Mutating an antibody Fv against RecX

The target was the regulatory protein RecX from Dethiosulfovibrio.

Target sequence: MDRHERYLQNLLGRGVYPRKELFVRLRRKGCEWSTAEALLNRYEELGLIDDRAYSILFVDGHPDWSIRRIRDELRSRGIPSDFIVEAIEEADIDEEERAIRLAEGWRSVGIESRKIEARLFRRGFPGDVVYRALGDDVQRRERPD

Starting Fv, with heavy chain (HC) and light chain (LC) each numbered sequentially: VH: QVQLVQSGAEVKKPGSSVKVSCKASGGTFSKFYISWVRQAPGQGLEWMGWIIPEISMLNYAQKFQGRVIITADESSNTAYMELNSLKSEDTAVYYCAKTSLYKELGIRHGGADASNIWGQGTMVTVSS VL: DIVLTQTPLSLPVSLGDQASISCRSSQSPVEGDEFTFFHWYLQKPGQSPKLLIYKISNLASGVPDRFSGSGSGTDFTLKISRVEAEDLGVYFCSQELFLTSTTFGAGTKLELK

Structure prediction before any mutation:
Amino acid sequence: MDRHERYLQNLLGRGVYPRKELFVRLRRKGCEWSTAEALLNRYEELGLIDDRAYSILFVDGHPDWSIRRIRDELRSRGIPSDFIVEAIEEADIDEEERAIRLAEGWRSVGIESRKIEARLFRRGFPGDVVYRALGDDVQRRERPD
Amino acid sequence: QVQLVQSGAEVKKPGSSVKVSCKASGGTFSKFYISWVRQAPGQGLEWMGWIIPEISMLNYAQKFQGRVIITADESSNTAYMELNSLKSEDTAVYYCAKTSLYKELGIRHGGADASNIWGQGTMVTVSS
Amino acid sequence: DIVLTQTPLSLPVSLGDQASISCRSSQSPVEGDEFTFFHWYLQKPGQSPKLLIYKISNLASGVPDRFSGSGSGTDFTLKISRVEAEDLGVYFCSQELFLTSTTFGAGTKLELK
């Protein structure tokens, strides 16, 4: 067995990887460009490498993440934009529900609304979602009477 | 519709070896992998390892590393599990199971669809 | 090593009862939690194990909707809304690290009182 194929098998037996990361790792080990492409194409045909499945599994495994955070992370991992869009749409994410669930959890341990707002924004939730998740607390703060 | 048929029961002495076969029928042996799981009498399930026959890719549970040899013959659609240096605690039913790859799990909503096709089991008894 | 702890180990019931079985993982893997899967299997007397629920809450093909699964983090639950005779047997939870390893719980025996 070729040394680069053995290296690829060892990686795949220890974790789940997007195609781009495997390509970069093979190249770092001195695998010629066209050889790396051929190996990855073959393993993709076998179903051991599948960026579409990767993106679906990633979304499913991050039930508390905002859509923006999910999209940005998948893009940084080299997932094609079509697969990212498809995975997010298929998940039918209720982003407001996620924000409400996080806010209620933090409120239950005494985190004040201003800090909850900041946490939601840092996690990539859009402003309208943050506003609706916090309700009256945000409305009172934004009305300087 | 894949079926997995295993070899018959065996009685072995301590220190010997056993080789259990698992034949797939009703489908292609390539494009999925075969796991081996055992169950001691009255006890739970214990994963031993798996093989992807087409590329001879293997993974062994650490507990069995060095004692288990998993092989496959793609031309006969048969996988094998050999356990060496048998002890009385190796008395168990040994199962093979088809384990799905990414593409066989379906892409909609993703996820691993754990193997839903198991062989009938092979009782291996190790006694003096 | 990951350890799955099932409770109870034996669950005596009458037909028609609700049943609830718990599985707790000793820990989730630190990196790649999104690729760790929890499943439930049923092993009826004299038979091989059979997939019942995959990925926490999805019913396998042919499994009646009186079965449900739920959970998050390290705590997972299987419920049967109304136990029937065909449901008797041993229930195993499992945690699968895709392409790496599989761990099983010790099992919960669902049996008649």

All structures and binding effects here are model predictions, and experiments might show otherwise.

The first candidate combined HC Gly110→Arg, LC Phe35→Tyr and LC Phe37→Pro. Gly110 had no steady contact, Phe35 lay against target Val16, Tyr54 and Leu57, and Phe37 also met Leu57. With these mutations in place, the binder was predicted to bind worse. Tyr35 kept only Leu57, and neither Pro37 nor Arg110 engaged the target, so poorer coverage of this hydrophobic patch was a likely cause.

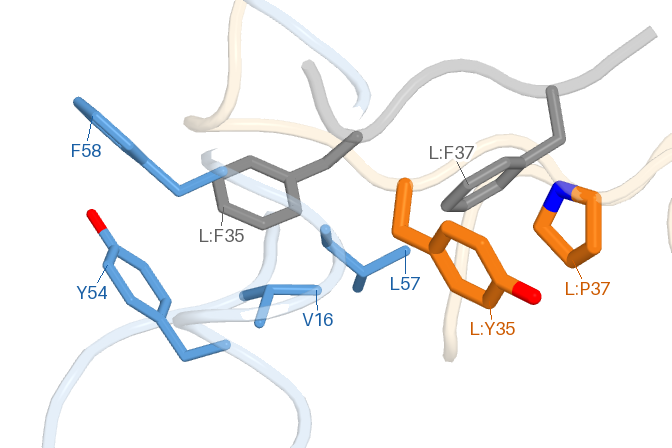
LC Phe35→Tyr and Phe37→Pro near target Val16, Tyr54 and Leu57, with old side chains gray, new ones orange and target residues blue. Throughout, dashed lines are the polar contacts of just the one model drawn; the text follows the consensus of the predictions, so the two can differ.

The second candidate introduced HC Glu54→Phe, HC Leu101→Ile and LC Leu99→Trp. Glu54 and Leu101 only grazed the target around Leu46, while Leu99 rested on target Leu48. The set appeared to impair modelled binding. Phe54 settled on Leu46 and Ile101 stayed marginal, but Trp99 found no steady partner, and LC Thr100 lost its hydrogen bond to the target Gly13 backbone. The bulky indole may have fitted poorly.

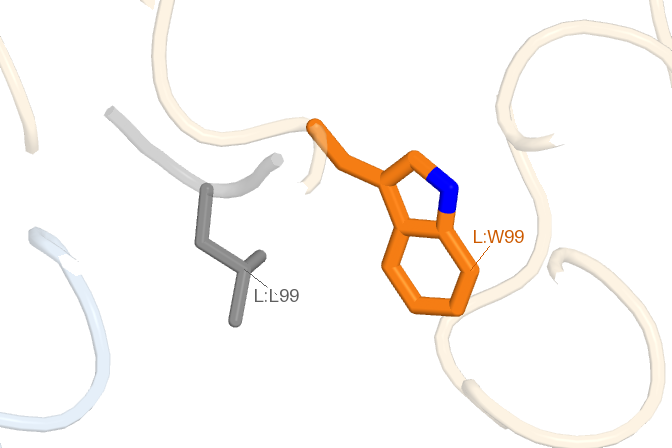
LC Leu99→Trp, with the old binder overlaid on the new pose and no target residue near enough to draw.

Next came LC Leu99→Gln and LC Thr100→Asp, replacing the contact with target Leu48 and the residue bonded to the Gly13 backbone. When they were introduced, the predicted complex was far weaker. No reliable binding mode emerged, so any explanation is tentative, but aspartate would repel a backbone carbonyl to which threonine could donate a hydrogen bond.

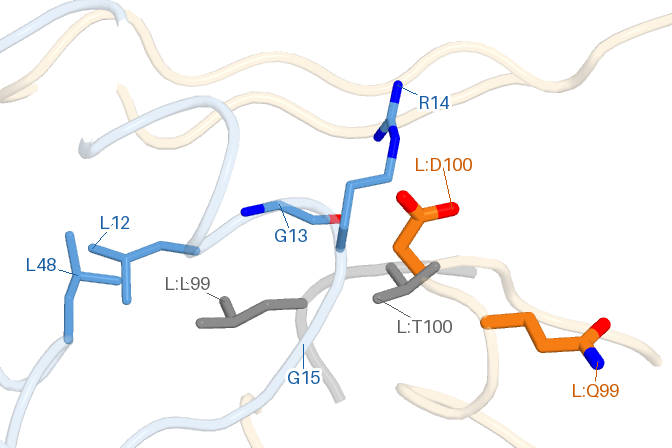
LC Leu99→Gln and Thr100→Asp, overlaid on the parent pose near target Leu12, Gly13, Arg14, Gly15 and Leu48.

The fourth candidate carried only LC Phe35→Tyr and LC Phe37→Pro, altering the rings that shared target Leu57. With this pair, the binder was expected to bind far worse, and it could not be placed with confidence. An added hydroxyl on a greasy surface or a backbone constrained by proline could have been responsible. The contacts did not explain why the first candidate, which also had HC Arg110, suffered less.

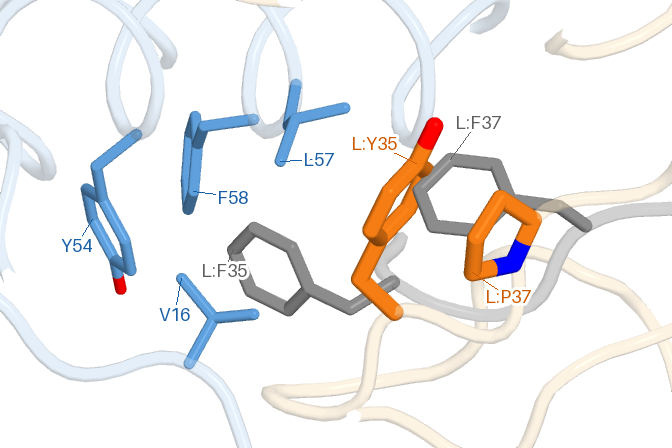
LC Phe35→Tyr and Phe37→Pro with target Val16, Tyr54, Leu57 and Phe58.

HC Ile55→Asn was then paired with LC Leu99→Phe. Ile55 sat against target Tyr43 and Leu46, its backbone hydrogen-bonded to Gln9, and Leu99 touched Leu48. The pair appeared to impair predicted binding. Phe99 retained Leu48, but Asn55 merely brushed the target, the pose shifted and LC Thr100 again lost its hydrogen bond. A small polar amide was probably a poor substitute for isoleucine on this nonpolar surface.

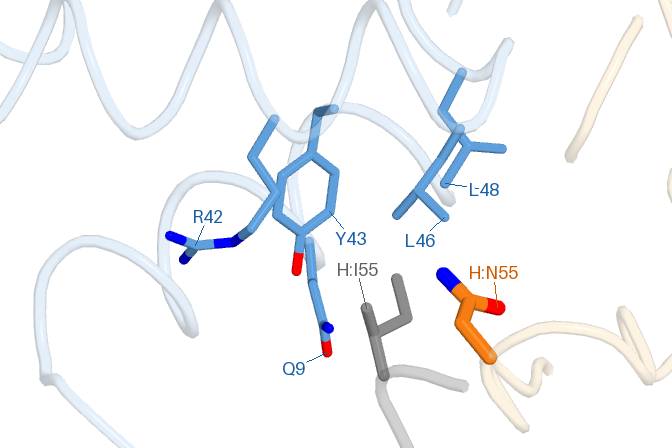
HC Ile55→Asn near target Gln9, Tyr43, Leu46 and Leu48.

The sixth candidate combined HC Tyr102→Asn, at a ring touching target Ala53 and Leu57, with LC Phe98→Leu, at one touching Val16. The computed complex was about as tight as before. Leu98 preserved the Val16 contact, whereas Asn102 had no steady partner, suggesting that Tyr102 contributed little in this parent sequence.

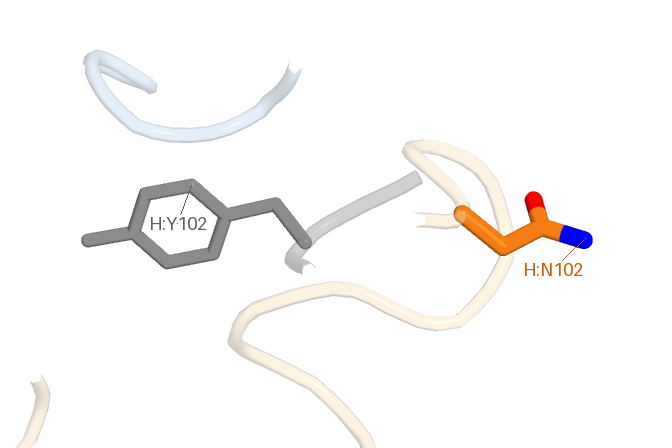
HC Tyr102→Asn, with the old binder overlaid on the new pose and no target residue within drawing range.

HC Lys103→Arg and LC Phe37→Val followed. Lys103 lay against target Gly47 and hydrogen-bonded to the Glu44 backbone, while Phe37 touched Leu57. With both in place, the binder was predicted to bind better, and this became the parent sequence. Arg103 kept those contacts and added a salt bridge to target Asp50 and a backbone-to-backbone hydrogen bond with Gly47. Val37 barely reached Leu57, but HC Tyr102 gained target Tyr54, and HC Arg108 engaged Asp60 and the Ala87 backbone. Arginine's broad guanidinium group plausibly suited this acidic, carbonyl-rich stretch, although neither mutation was tested alone.

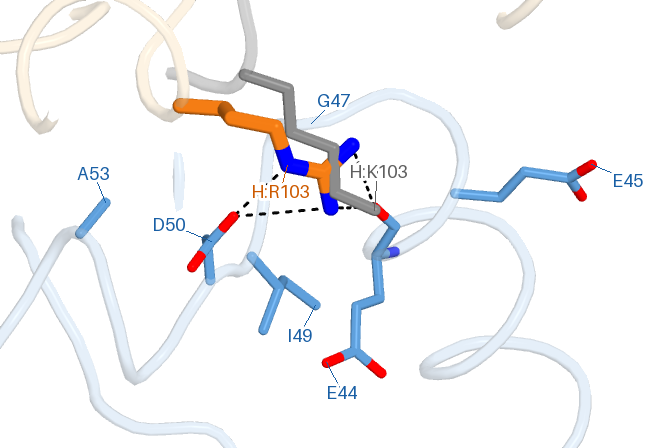
HC Lys103→Arg near target Glu44, Glu45, Gly47 and Asp50.

The eighth candidate made HC Tyr33→Thr, HC Ile55→Leu and HC Asn59→Gln. In the new parent, Tyr33 touched target Leu48, Ile55 met Gln9 and Tyr43, and Asn59 skimmed Gly13. The mutations appeared to have little effect on modelled binding, and the parent was retained. Thr33 lost Leu48 and Gln59 remained peripheral. Leu55 kept isoleucine's contacts and also reached Leu46, suggesting that either aliphatic shape could serve.

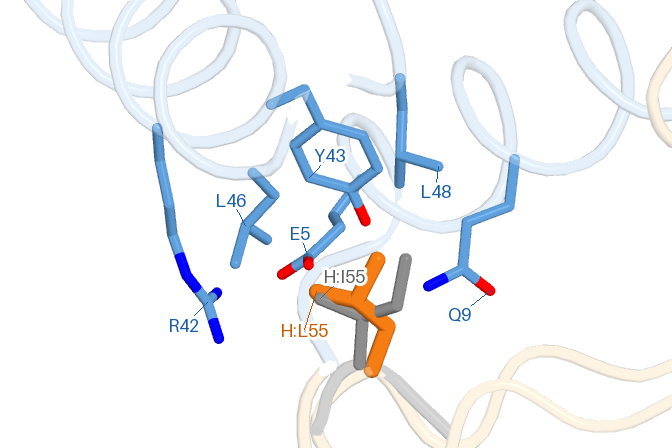
HC Ile55→Leu near target Gln9, Tyr43, Leu46 and Leu48.

HC Tyr102→His and HC Arg108→Val came next. Tyr102 now lay among target Val16, Leu48, Asp50, Ala53, Tyr54 and Leu57, hydrogen-bonding to the Tyr54 backbone. Arg108 formed salt bridges with target Asp60 and Glu90. When these mutations were introduced, the predicted complex was weaker. His102 engaged only Gly47, Val108 touched Ala53 and Ile56 but could not pair with acids, and HC Arg103 lost backbone hydrogen bonds. The shorter side chains probably undid interactions on which this parent had come to rely.

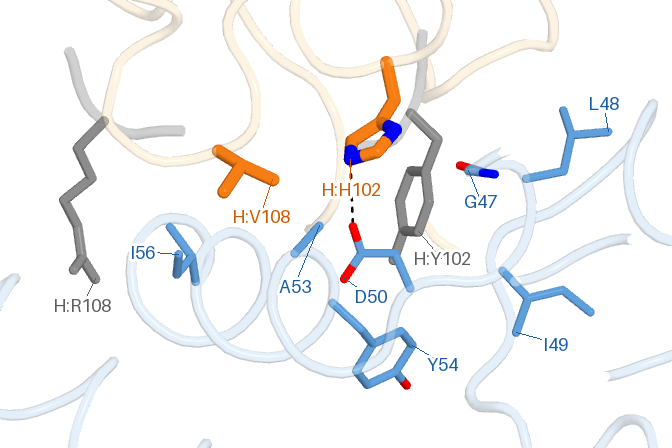
HC Tyr102→His and Arg108→Val near target Gly47, Asp50, Ala53, Tyr54 and Ile56.

The tenth candidate placed tyrosines through HC Leu101→Tyr, HC Arg103→Tyr and LC Phe35→Tyr. Leu101 grazed target Leu46 and Gly47, Arg103 held Asp50 and the nearby backbone, and Phe35 covered Val16, Tyr54, Leu57 and Phe58. The resulting binder was expected to bind far worse, and its placement was unreliable. Tyrosine could not replace arginine's charge, a plausible cost, but the other mutations may have contributed.

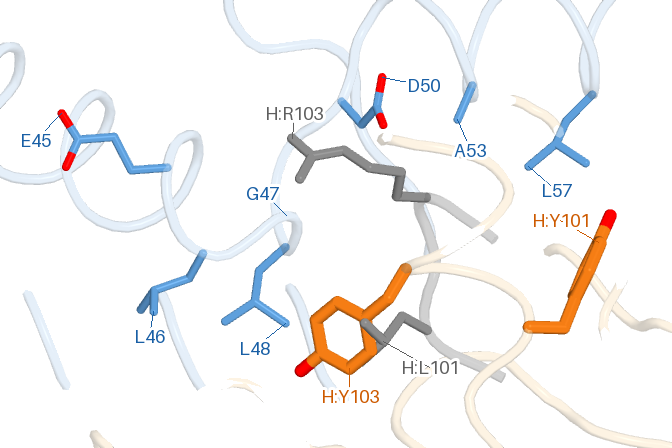
HC Arg103→Tyr and Leu101→Tyr near target Leu46, Gly47, Asp50 and Leu57.

HC Leu101→Ile was then combined with HC Gly106→Asp. Both original residues made only glancing contacts, Gly106 with target Ala53, Ile56 and Leu57. The pair appeared to impair computed binding severely. Neither replacement held a steady contact, HC Tyr102 and Arg103 lost part of their grip, and HC Arg108 came close to the like-charged target Arg52. Replacing a flexible glycine may have reshaped the loop.

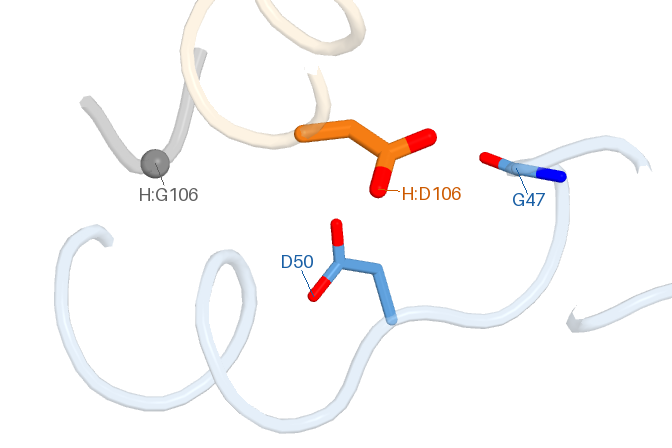
HC Gly106→Asp near target Gly47 and Asp50, with the old binder overlaid on the new pose.

The twelfth candidate carried HC Glu54→Asp, HC Tyr102→Phe and HC Gly106→His. Glu54 and Gly106 were at the fringe of the interface, while Tyr102 was nestled in it and bonded to the target Tyr54 backbone. The modelled complex was weaker. Asp54 stayed marginal and His106 reached target Arg52, Ala53 and Ile56, while Phe102 lost the hydrogen bond and Leu48. The missing hydroxyl or the lost glycine probably outweighed the added packing.

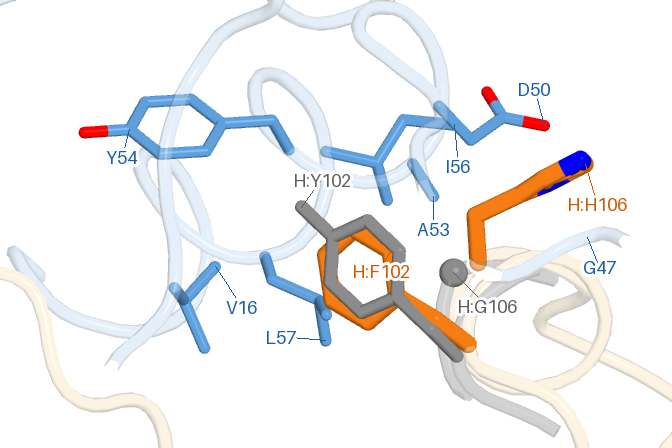
HC Tyr102→Phe and Gly106→His near target Val16, Ala53, Tyr54, Ile56 and Leu57.

HC Leu105→Phe, LC Asp33→Asn and LC Leu99→Asn were introduced together. Leu105 brushed target Leu57, Asp33 had no steady contact, and Leu99 rested on target Leu12 in this parent. With these in place, the binder was predicted to bind better, and all were carried into a new parent sequence. Phe105 remained peripheral. Asn33 lay against target Tyr17 and made a backbone-to-backbone hydrogen bond with Val16, while Asn99 bonded to the Leu12 and Gly15 backbones. A short amide seemed suited to this exposed main chain, perhaps more than the longer glutamine or the rings tried earlier, though its share of the gain was not isolated.

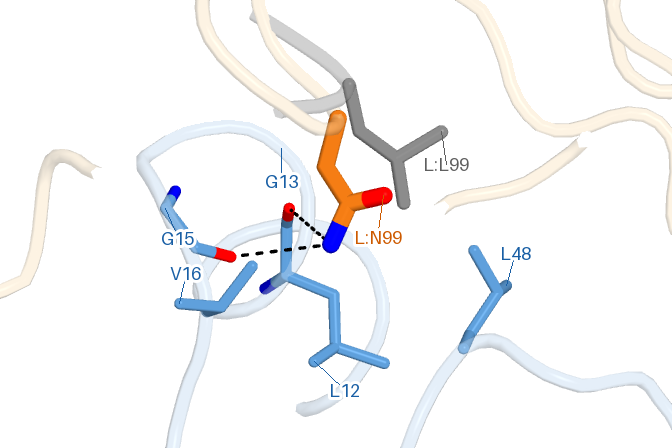
LC Leu99→Asn near target Leu12, Gly13, Gly15 and Val16.

The fourteenth candidate paired LC Ala60→Phe, at a position without steady contact, with LC Thr100→Ile, at the residue bonded to the target Gly13 backbone. The pair appeared to leave predicted binding about the same, and was not kept. Phe60 did not engage the target, and Ile100 exchanged the hydrogen bond for packing against Arg14 and Gly15. That bond was evidently replaceable, so its loss alone probably did not explain the earlier declines.

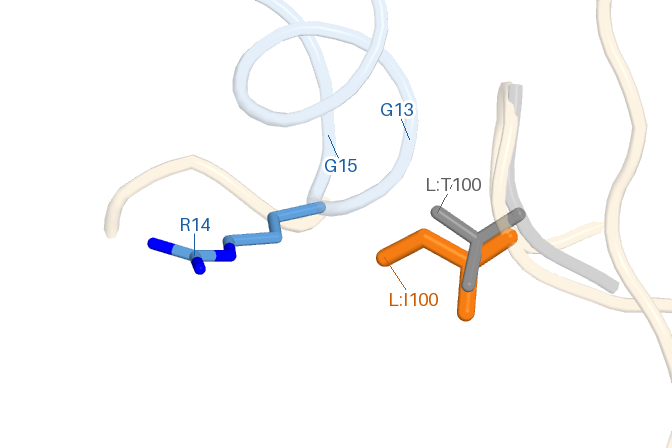
LC Thr100→Ile beside target Gly13, Arg14 and Gly15.

HC Ser56→Leu, HC Leu101→Tyr and HC Arg103→His followed. Ser56 skimmed target Gln9, Leu101 now rested on Leu46, and Arg103 bonded to Asp50 and the backbones of Glu44, Glu45 and Gly47. When they were introduced, the computed complex was far weaker. Leu56 stayed marginal, Tyr101 lost Leu46, and His103 merely touched Gly47. Histidine, short and mostly neutral, likely could not sustain arginine's network, although Tyr101 again accompanied the loss.

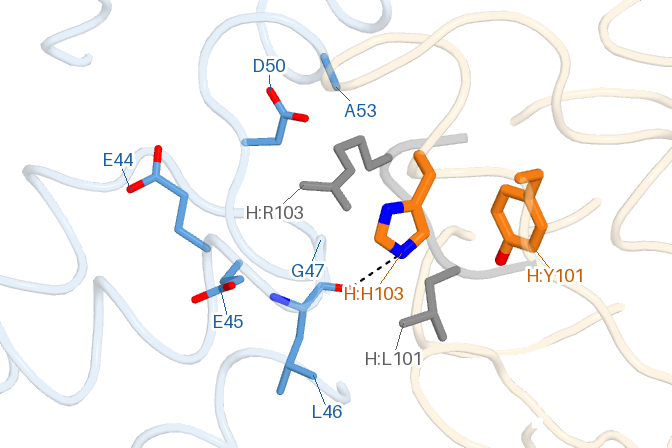
HC Arg103→His and Leu101→Tyr near target Glu44, Glu45, Leu46, Gly47 and Asp50.

The sixteenth candidate combined HC Leu101→Ile, at the contact with target Leu46, and HC Gly106→Ala, where glycine grazed Ala53, Ile56 and Leu57. With these in place, the binder was expected to bind worse. Ile101 kept Leu46, but Ala106 had no steady contact, HC Tyr102 lost target Val16 and Leu48, and HC Glu104 approached the like-charged target Asp50. Even small changes here seemed to disturb the loop.

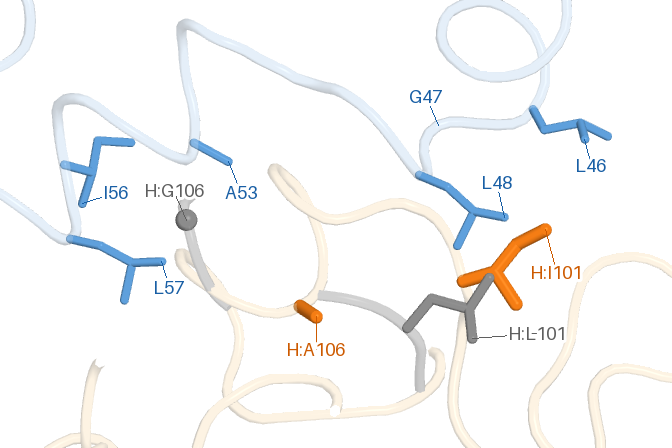
HC Leu101→Ile and Gly106→Ala near target Leu46, Ala53, Ile56 and Leu57.

The best design was the thirteenth candidate, carrying HC Lys103→Arg and Leu105→Phe with LC Asp33→Asn, Phe37→Val and Leu99→Asn. It was predicted to bind far better than the starting Fv, with a confidently modelled interface.

Final sequence: VH: QVQLVQSGAEVKKPGSSVKVSCKASGGTFSKFYISWVRQAPGQGLEWMGWIIPEISMLNYAQKFQGRVIITADESSNTAYMELNSLKSEDTAVYYCAKTSLYREFGIRHGGADASNIWGQGTMVTVSS VL: DIVLTQTPLSLPVSLGDQASISCRSSQSPVEGNEFTVFHWYLQKPGQSPKLLIYKISNLASGVPDRFSGSGSGTDFTLKISRVEAEDLGVYFCSQELFNTSTTFGAGTKLELK

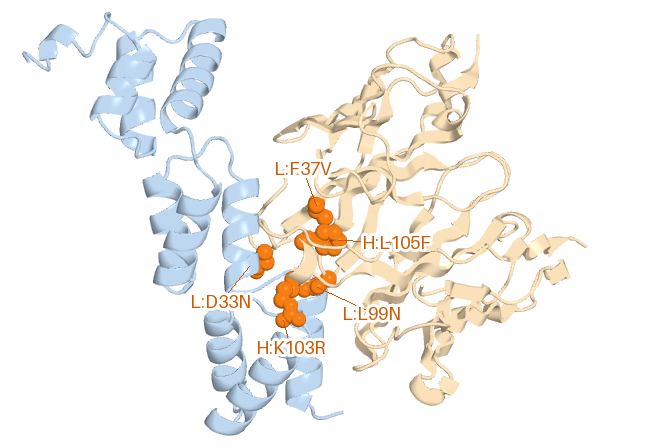
The final complex, with the target pale blue, the binder pale orange and the mutated side chains as orange spheres.

Against RecX, the predictions favored arginines at HC 103 and 108, the former reaching target Asp50 and the Glu44 to Gly47 backbone, the latter Asp60 and Glu90. They favored covering the hydrophobic surface around target Val16 and Leu57 with LC Phe35 and, once Arg103 and LC Val37 were present, HC Tyr102. Isoleucine or leucine at HC 55 suited target Tyr43 and Leu46. Asparagines at LC 33 and 99 suited the exposed backbone from target Leu12 to Val16, with threonine or isoleucine at LC 100.

The predictions disfavored candidates that replaced HC Leu101 or Gly106, or that put a ring at HC 103 or LC 99, asparagine at HC 55, tyrosine at LC 35, proline at LC 37, or glutamine at LC 99 with aspartate at LC 100. Because mutations always came in groups, these preferences are inferences about combinations rather than established effects of single residues.